Researcher: The target is the Smr domain-containing protein from Caenorhabditis remanei.

Target sequence: MSSRKHRDQKNAGILRKCTGHDTLTVNEAYRENQRNVSKALKSLGHKTTESRGAHSQVYHCRPSHHENAHFLEMSKLHEKLKNASSSEVVQKIEMEMYEKGKKFNKSRSPPNRYDLHYLTVNAAVRYALEVVEKEKKEKKHKEILFVTGNGNRSVDGVAAIKNAILRDLGWLGYCTAIEDPSNPGVVLVKFK

Starting minibinder: MTEFERIAQYLKENIPRMPFEEVMEILRYLRRNFTEEGHRPTIRELYRRFVSLYLSRFFGPAQ

Computed backbone of the complex, before any changes:
Amino acid sequence: MSSRKHRDQKNAGILRKCTGHDTLTVNEAYRENQRNVSKALKSLGHKTTESRGAHSQVYHCRPSHHENAHFLEMSKLHEKLKNASSSEVVQKIEMEMYEKGKKFNKSRSPPNRYDLHYLTVNAAVRYALEVVEKEKKEKKHKEILFVTGNGNRSVDGVAAIKNAILRDLGWLGYCTAIEDPSNPGVVLVKFK
Amino acid sequence: MTEFERIAQYLKENIPRMPFEEVMEILRYLRRNFTEEGHRPTIRELYRRFVSLYLSRFFGPAQ
Repeated sequence: MSSRKHRDQKNAGILRKCTGHDTLTVNEAYRENQRNVSKALKSLGHKTTESRGAHSQVYHCRPSHHENAHFLEMSKLHEKLKNASSSEVVQKIEMEMYEKGKKFNKSRSPPNRYDLHYLTVNAAVRYALEVVEKEKKEKKHKEILFVTGNGNRSVDGVAAIKNAILRDLGWLGYCTAIEDPSNPGVVLVKFK
Repeated sequence: MTEFERIAQYLKENIPRMPFEEVMEILRYLRRNFTEEGHRPTIRELYRRFVSLYLSRFFGPAQ
């Protein structure tokens, strides 16, 4: 076995332990971030506290208290969704995700920024459409930011959320939705 | 009536009683399969109307 293979196994273990995500999700995030554990942790939405000096690769995976609690709640809902027996149960779970996502975002600043990662694609699209229509009517902001992630998030297939938001908001015709050039985890919506 | 016209009329008549996800899937179907320039304004208007209607249901206590 090559030393790179053993190092990759150790780093994937760190990512699983710190994030609670499954092996597939962790390995994808690790590869997509140049096999850098700190970058992979950031792409999965966790704050890191790195040891300085001789202990350079010791990571303390402590996201903010609110973000960690939100992530855990959404992870439980995603597990329930995997086991859902009917479309009615799926709809109920997705509505709960939608409501919890809205509650989480009420504590955020600035008011034009909405975190959509950790939702399902359907819940994210519903929420984004609600936000955009409200801002169109109220005209408080010239732009809205949706935090969708960049495809490395394990909770909901982040690339799927970003692509759905770009597609479905772009079709409205009264606003433009683009990936933020400075932050690929953000969709920037501008009103015409 | 054409297939497009039947589906568009069905949406116009039934959106208030349809689940959000079901309407979205039909609108995405229309967008994928009826790409002629003559269809685009109608699809977009249905989509905007649908989004506005569902927001009225979520924000109003009488909804």

Modeller: All structures and binding changes here are computed predictions, not measurements.

Researcher: The first mutant carries F20R and I43E. In the binder, F20 rests against target R126 and L129, and I43 against target W171. What happens?

Modeller: It scores far below the starting design, with no reliable placement on the target. Both mutations put charges where hydrophobic side chains made contact, so either could be responsible.

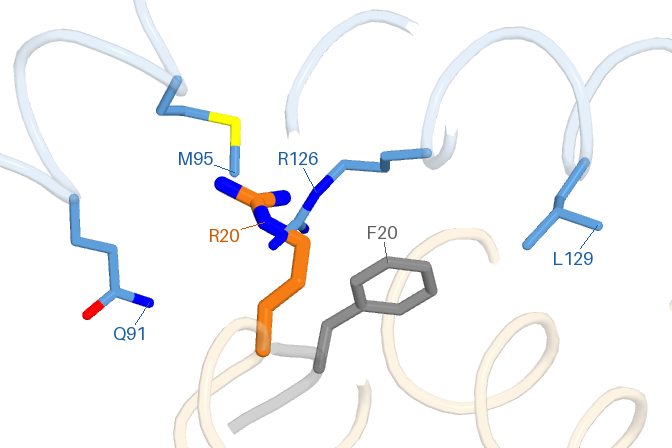
Binder F20R, with the old side chain gray, the new one orange, and target Q91, M95, R126 and L129 blue. Here and below, any dashes link polar atoms that lie close in one sampled model; a bond that most other predictions lack is treated as absent in the text.

Researcher: What about R31M? Binder R31 forms a salt bridge with target D168 and lies against target R167 and W171.

Modeller: It is expected to enhance affinity, and this mutant becomes the working design. M31 keeps only the contact with target W171. Removing a positive charge beside target R167 probably outweighs losing the salt bridge, and methionine suits an aromatic neighbor.

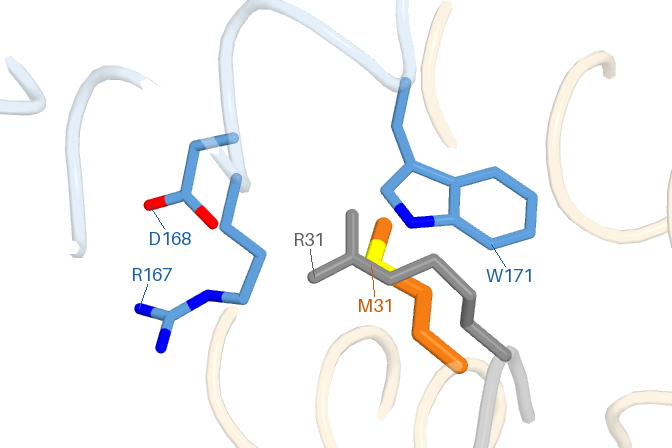
Binder R31M beside target R167, D168 and W171.

Researcher: Next are E22D and R28Y. Binder E22 has no stable contact, while R28 pairs with target D168 and presses against the like-charged target R167.

Modeller: The mutant scores above the working design, and both mutations are kept. Y28 lies against target R167 and D168 and hydrogen-bonds to both, plausibly because a neutral hydroxyl suits either charge, though E22D may contribute. The binder also shifts: its Y54 and L55 reach target L129, while its F20 and E21 lose target R126.

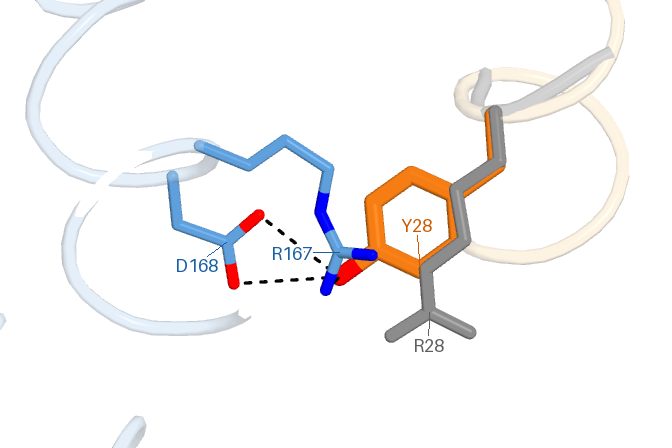
Binder R28Y with target R167 and D168.

Researcher: And P16A with L55F? Binder P16 is in a loop with no lasting contact; L55 touches target R126, L129, E130 and E133.

Modeller: The pair is predicted to be harmless but no help, so it is not carried forward. F55 retains those neighbors except E133. In a shifted pose, binder F20 regains target R126 and L129 while binder Y54 loses L129, so gains and losses may cancel.

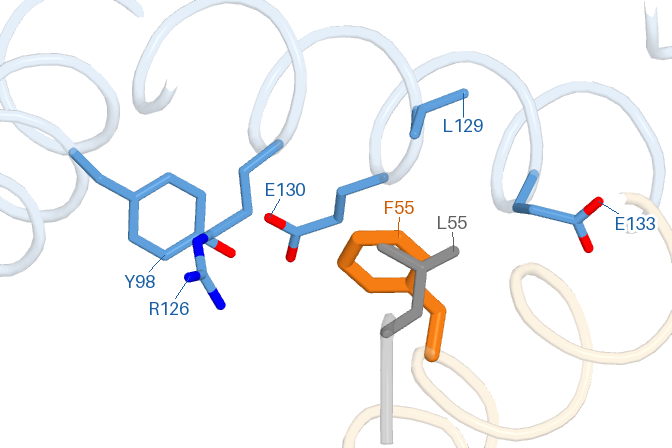
Binder L55F among target Y98, R126, L129, E130 and E133.

Researcher: How do Y47F and L53E fare? Binder Y47 sits against target D168, W171 and L172, hydrogen-bonding to the D168 backbone. Binder L53 has no regular partner.

Modeller: The calculation disfavors them. F47 keeps the ring contacts but cannot form the hydrogen bond, and binder Y54 slips off target L129. The missing bond may be the cost, or the new charge at binder position 53.

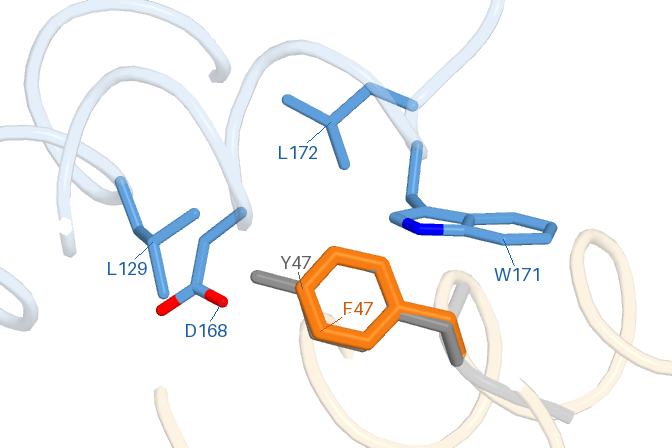
Binder Y47F with target L129, D168, W171 and L172.

Researcher: Take P19H with V51R. Binder P19 makes no consistent contact, and V51 meets target L129 and E133.

Modeller: This is expected to reduce affinity sharply, and no dependable complex emerges. Arginine could in principle pair with target E133, but it is probably too long and polar for the space beside L129. Losing the loop proline may also matter.

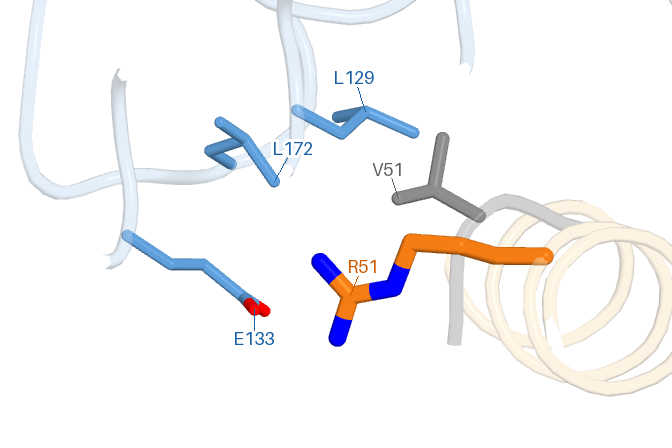
Binder V51R near target L129, E133 and L172.

Researcher: What of I26L and Y28E? Binder I26 has no stable contact, whereas Y28 hydrogen-bonds to target R167 and D168.

Modeller: The mutant scores far below the working design, and its position is uncertain. I26L is conservative, so suspicion falls on the glutamate, which removes the ring and brings negative charge toward target D168.

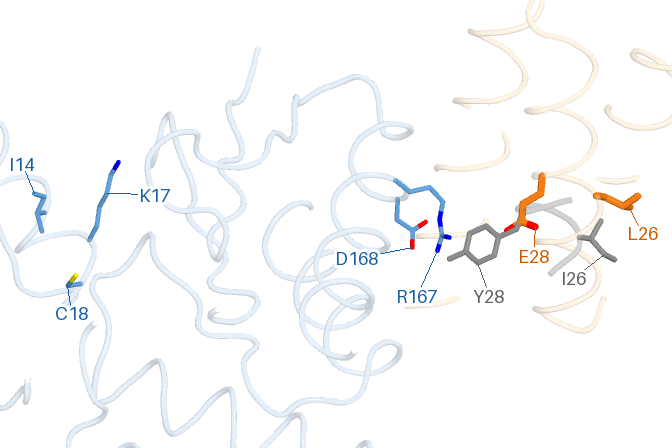
Binder Y28E and I26L, with target residues including R167 and D168.

Researcher: Now R32W and L55K. Binder R32 lacks a regular partner, while L55 spans target R126, L129, E130 and E133.

Modeller: They are predicted to be very harmful, leaving no trustworthy pose. Despite the nearby target glutamates, binder position 55 seems to need hydrophobic packing more than a positive charge. The bulky tryptophan could be at fault too.

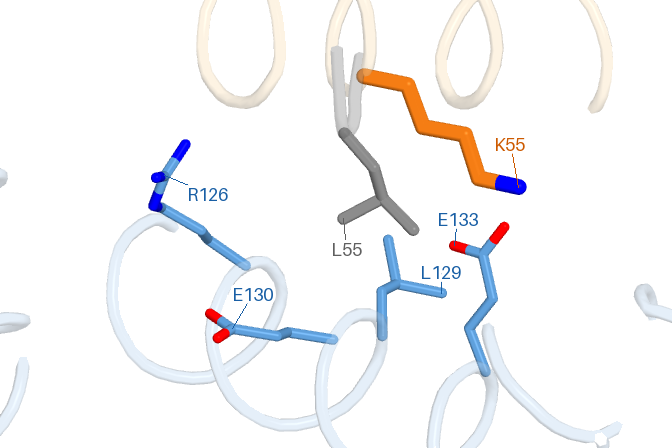
Binder L55K facing target R126, L129, E130 and E133.

Researcher: Consider E25M with Y47A. Binder E25 makes no lasting contact, and Y47 lies against target D168, W171 and L172.

Modeller: The calculation strongly disfavors this mutant and cannot place it with confidence. Alanine probably leaves a hollow where the ring sat, although its effect is not separated from E25M.

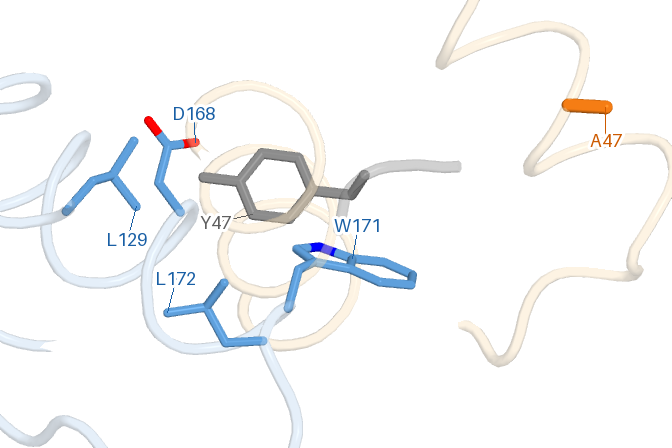
Binder Y47A with target L129, D168, W171 and L172.

Researcher: Suppose Y54F comes with L55F. Both binder residues touch target R126 and L129, and L55 also reaches target E130 and E133.

Modeller: This pair is predicted to be helpful and joins the working design. F54 touches target R126, and F55 covers the leucine's former partners. The pose shifts, restoring binder F20's packing and binder E21's salt bridge with target R126, while binder Y47 loses its bond to the target backbone. Since L55F brought no gain alongside P16A, removing the hydroxyl at 54 may be what counts, alone or together with the new ring.

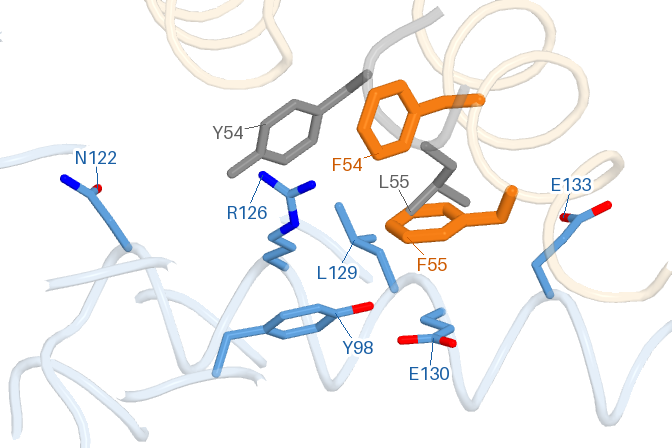
Binder Y54F and L55F, with target residues including R126, L129, E130 and E133.

Researcher: Then R48H and F55R? Binder R48 touches target L172 and hydrogen-bonds to its backbone; F55 covers the patch around target L129.

Modeller: A large reduction in affinity is expected, with no clear docking arrangement. As with lysine, a positive charge at 55 appears to be a poor substitute for a hydrophobic group. Histidine may also be too short to reach the target backbone.

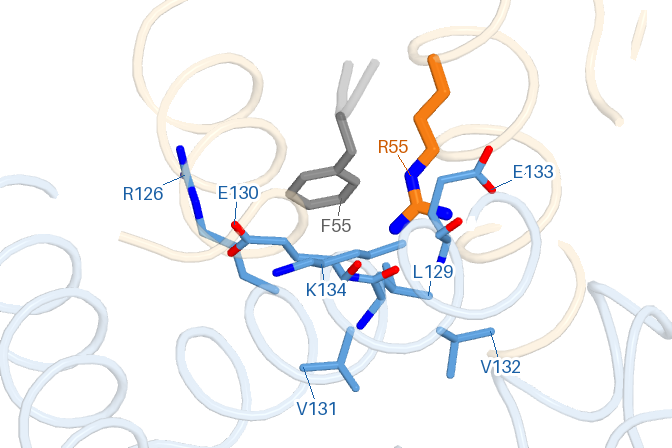
Binder F55R, with target residues including R126, L129, E130 and E133.

Researcher: How about R48L with F54R? These replace the binder arginine bonded to target L172 and the ring against target R126.

Modeller: The mutant scores far below the working design, and its contacts cannot be trusted. Leucine's side chain cannot donate a hydrogen bond, and arginine at 54 may repel target R126. Either could explain the drop.

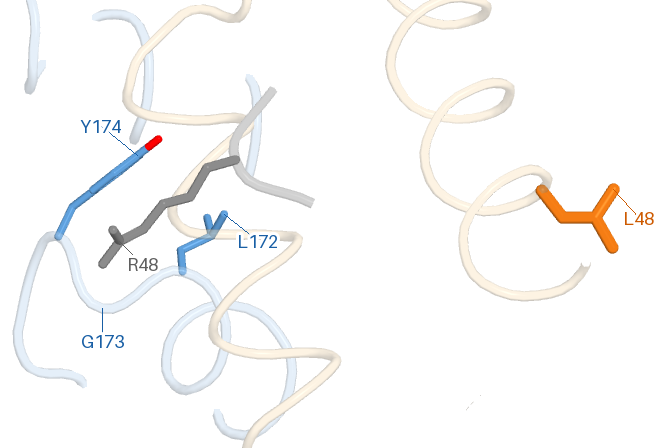
Binder R48L beside target L172, G173 and Y174.

Researcher: Next come F20Y and F58Y. Binder F20 rests on target R126 and L129, while F58 only grazes target Y98 and E130.

Modeller: Together they are strongly disfavored by the calculation, which finds no convincing pose. Each adds just a hydroxyl. One may be hard to bury near target L129, making position 20 the likelier cause.

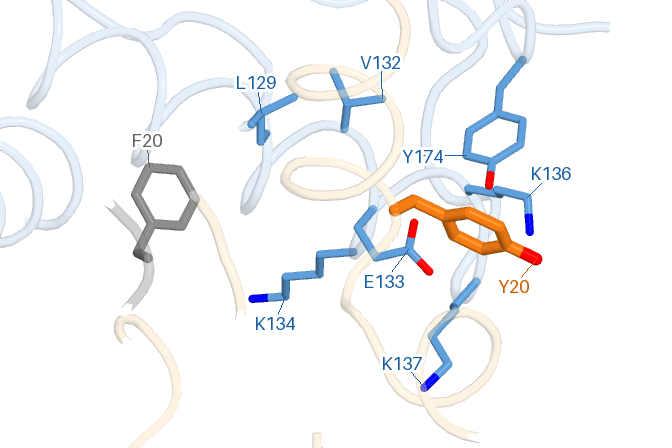
Binder F20Y, with target residues including L129, E133 and Y174.

Researcher: What if that same F20 changes by F20L, along with S52P? Binder S52 just brushes target E133.

Modeller: The pair is predicted to be very harmful, and the binding mode is unresolved. Proline may disrupt the binder's third helix, which carries much of the interface, so this says little about the leucine.

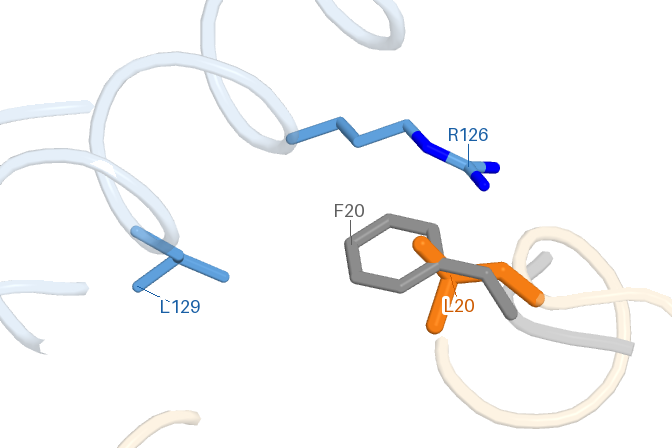
Binder F20L next to target R126 and L129.

Researcher: And F20L with F59V? Binder F59 is a loop residue in faint contact with target E130.

Modeller: This also scores far below the working design, without a reliable pose. F20L is common to both mutants, which suggests that leucine cannot replace the ring against target R126 and L129, though neither mutant isolates it.

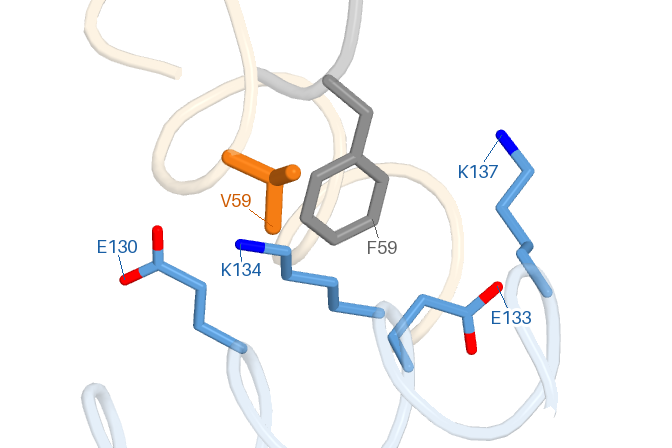
Binder F59V near target E130, E133, K134 and K137.

Researcher: Take M24K and V51I. Both binder residues touch target L129, and V51 also meets target E133.

Modeller: They are expected to reduce affinity greatly, and the binder has no well-defined placement. Lysine would bring a charge against hydrophobic target L129, and even isoleucine's extra carbon might crowd that spot.

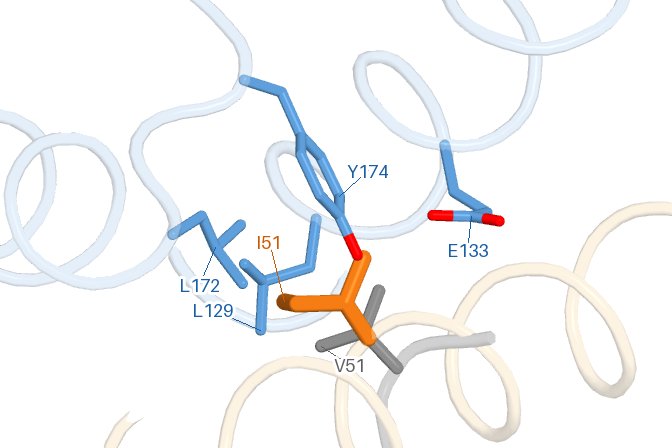
Binder V51I among target L129, E133, L172 and Y174.

Researcher: What about Y47F with F59A? Binder Y47 now contacts target L129, D168, W171 and L172, with a hydrogen bond to D168. Binder F59 still skims target E130.

Modeller: The calculation favors this mutant, which becomes the working design. F47 keeps the same neighbors without the hydrogen bond, and A59 has no stable contact. The contacts alone do not explain the gain. Y47F was disfavored earlier, but with L53E and in a pose where the tyrosine bonded to the target backbone, so context may decide its effect.

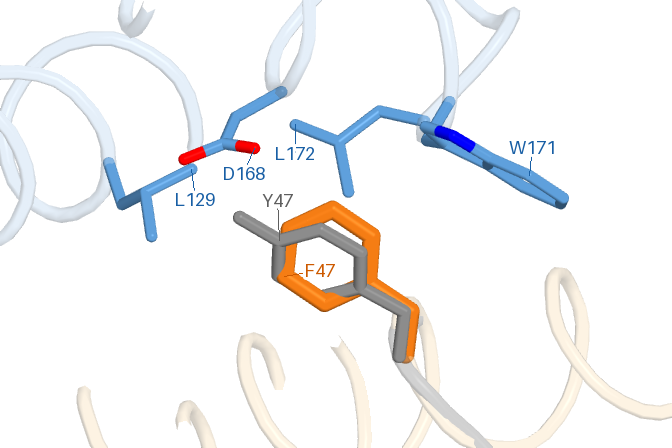
Binder Y47F against target L129, D168, W171 and L172.

Researcher: And M31R with R40E? Both binder residues lie against target W171.

Modeller: They are predicted to be very harmful. R31 touches target W171 but again sits by the like-charged R167, now without the D168 salt bridge, and E40 makes no lasting contact. As the pose shifts, binder Y28 loses target R167, and binder R44 loses its bond to the target W171 backbone. Repulsion and lost packing probably both contribute.

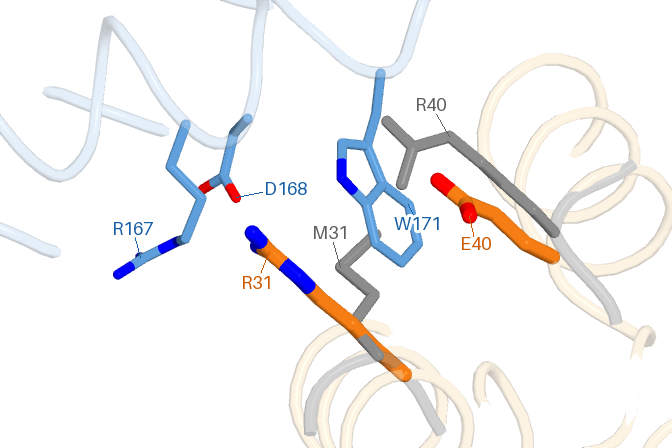
Binder M31R and R40E with target R167, D168 and W171.

Researcher: Which design comes out best overall?

Modeller: The one carrying E22D, R28Y, R31M, Y47F, Y54F, L55F and F59A. It scores far above the start, and its interface is predicted with confidence.

Final sequence: MTEFERIAQYLKENIPRMPFEDVMEILYYLMRNFTEEGHRPTIRELFRRFVSLFFSRFAGPAQ

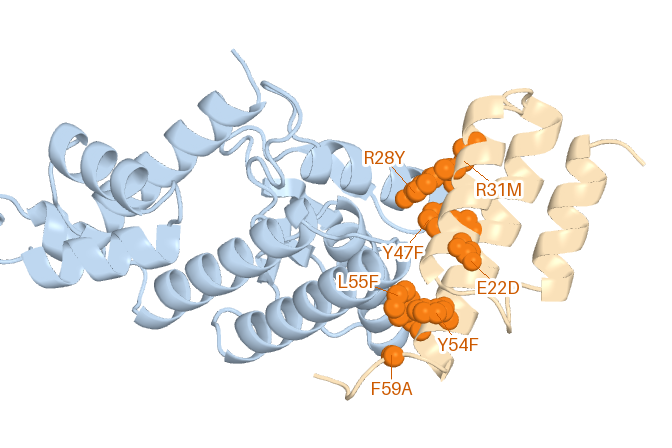
The whole final complex, with the target pale blue, the binder pale orange, and side chains that differ from the start as orange spheres.

Researcher: So what does this target want from a binder?

Modeller: The predictions favor hydrophobic cover over target L129 and the neighboring R126, supplied by binder F20, M24, V51, F54 and F55, with binder E21 adding a salt bridge to R126. An aromatic ring at binder position 47 links that patch to target W171 and L172. Binder M31, R40 and I43 surround W171, while binder R44 and R48 hydrogen-bond to the target backbone there. Beside the oppositely charged target pair R167 and D168, neutral side chains are favored: a hydrogen-bonding tyrosine at binder position 28 and methionine at 31.

The predictions argue against charges at binder positions 20, 24, 28, 31, 43, 51, 54 and 55, even where an opposite charge lies nearby. They also disfavor replacing F20, removing the ring at 47, giving up the arginines at 40 and 48, or putting proline in the third helix. Most of these warnings come from paired mutations, so the blame on any single position remains an inference.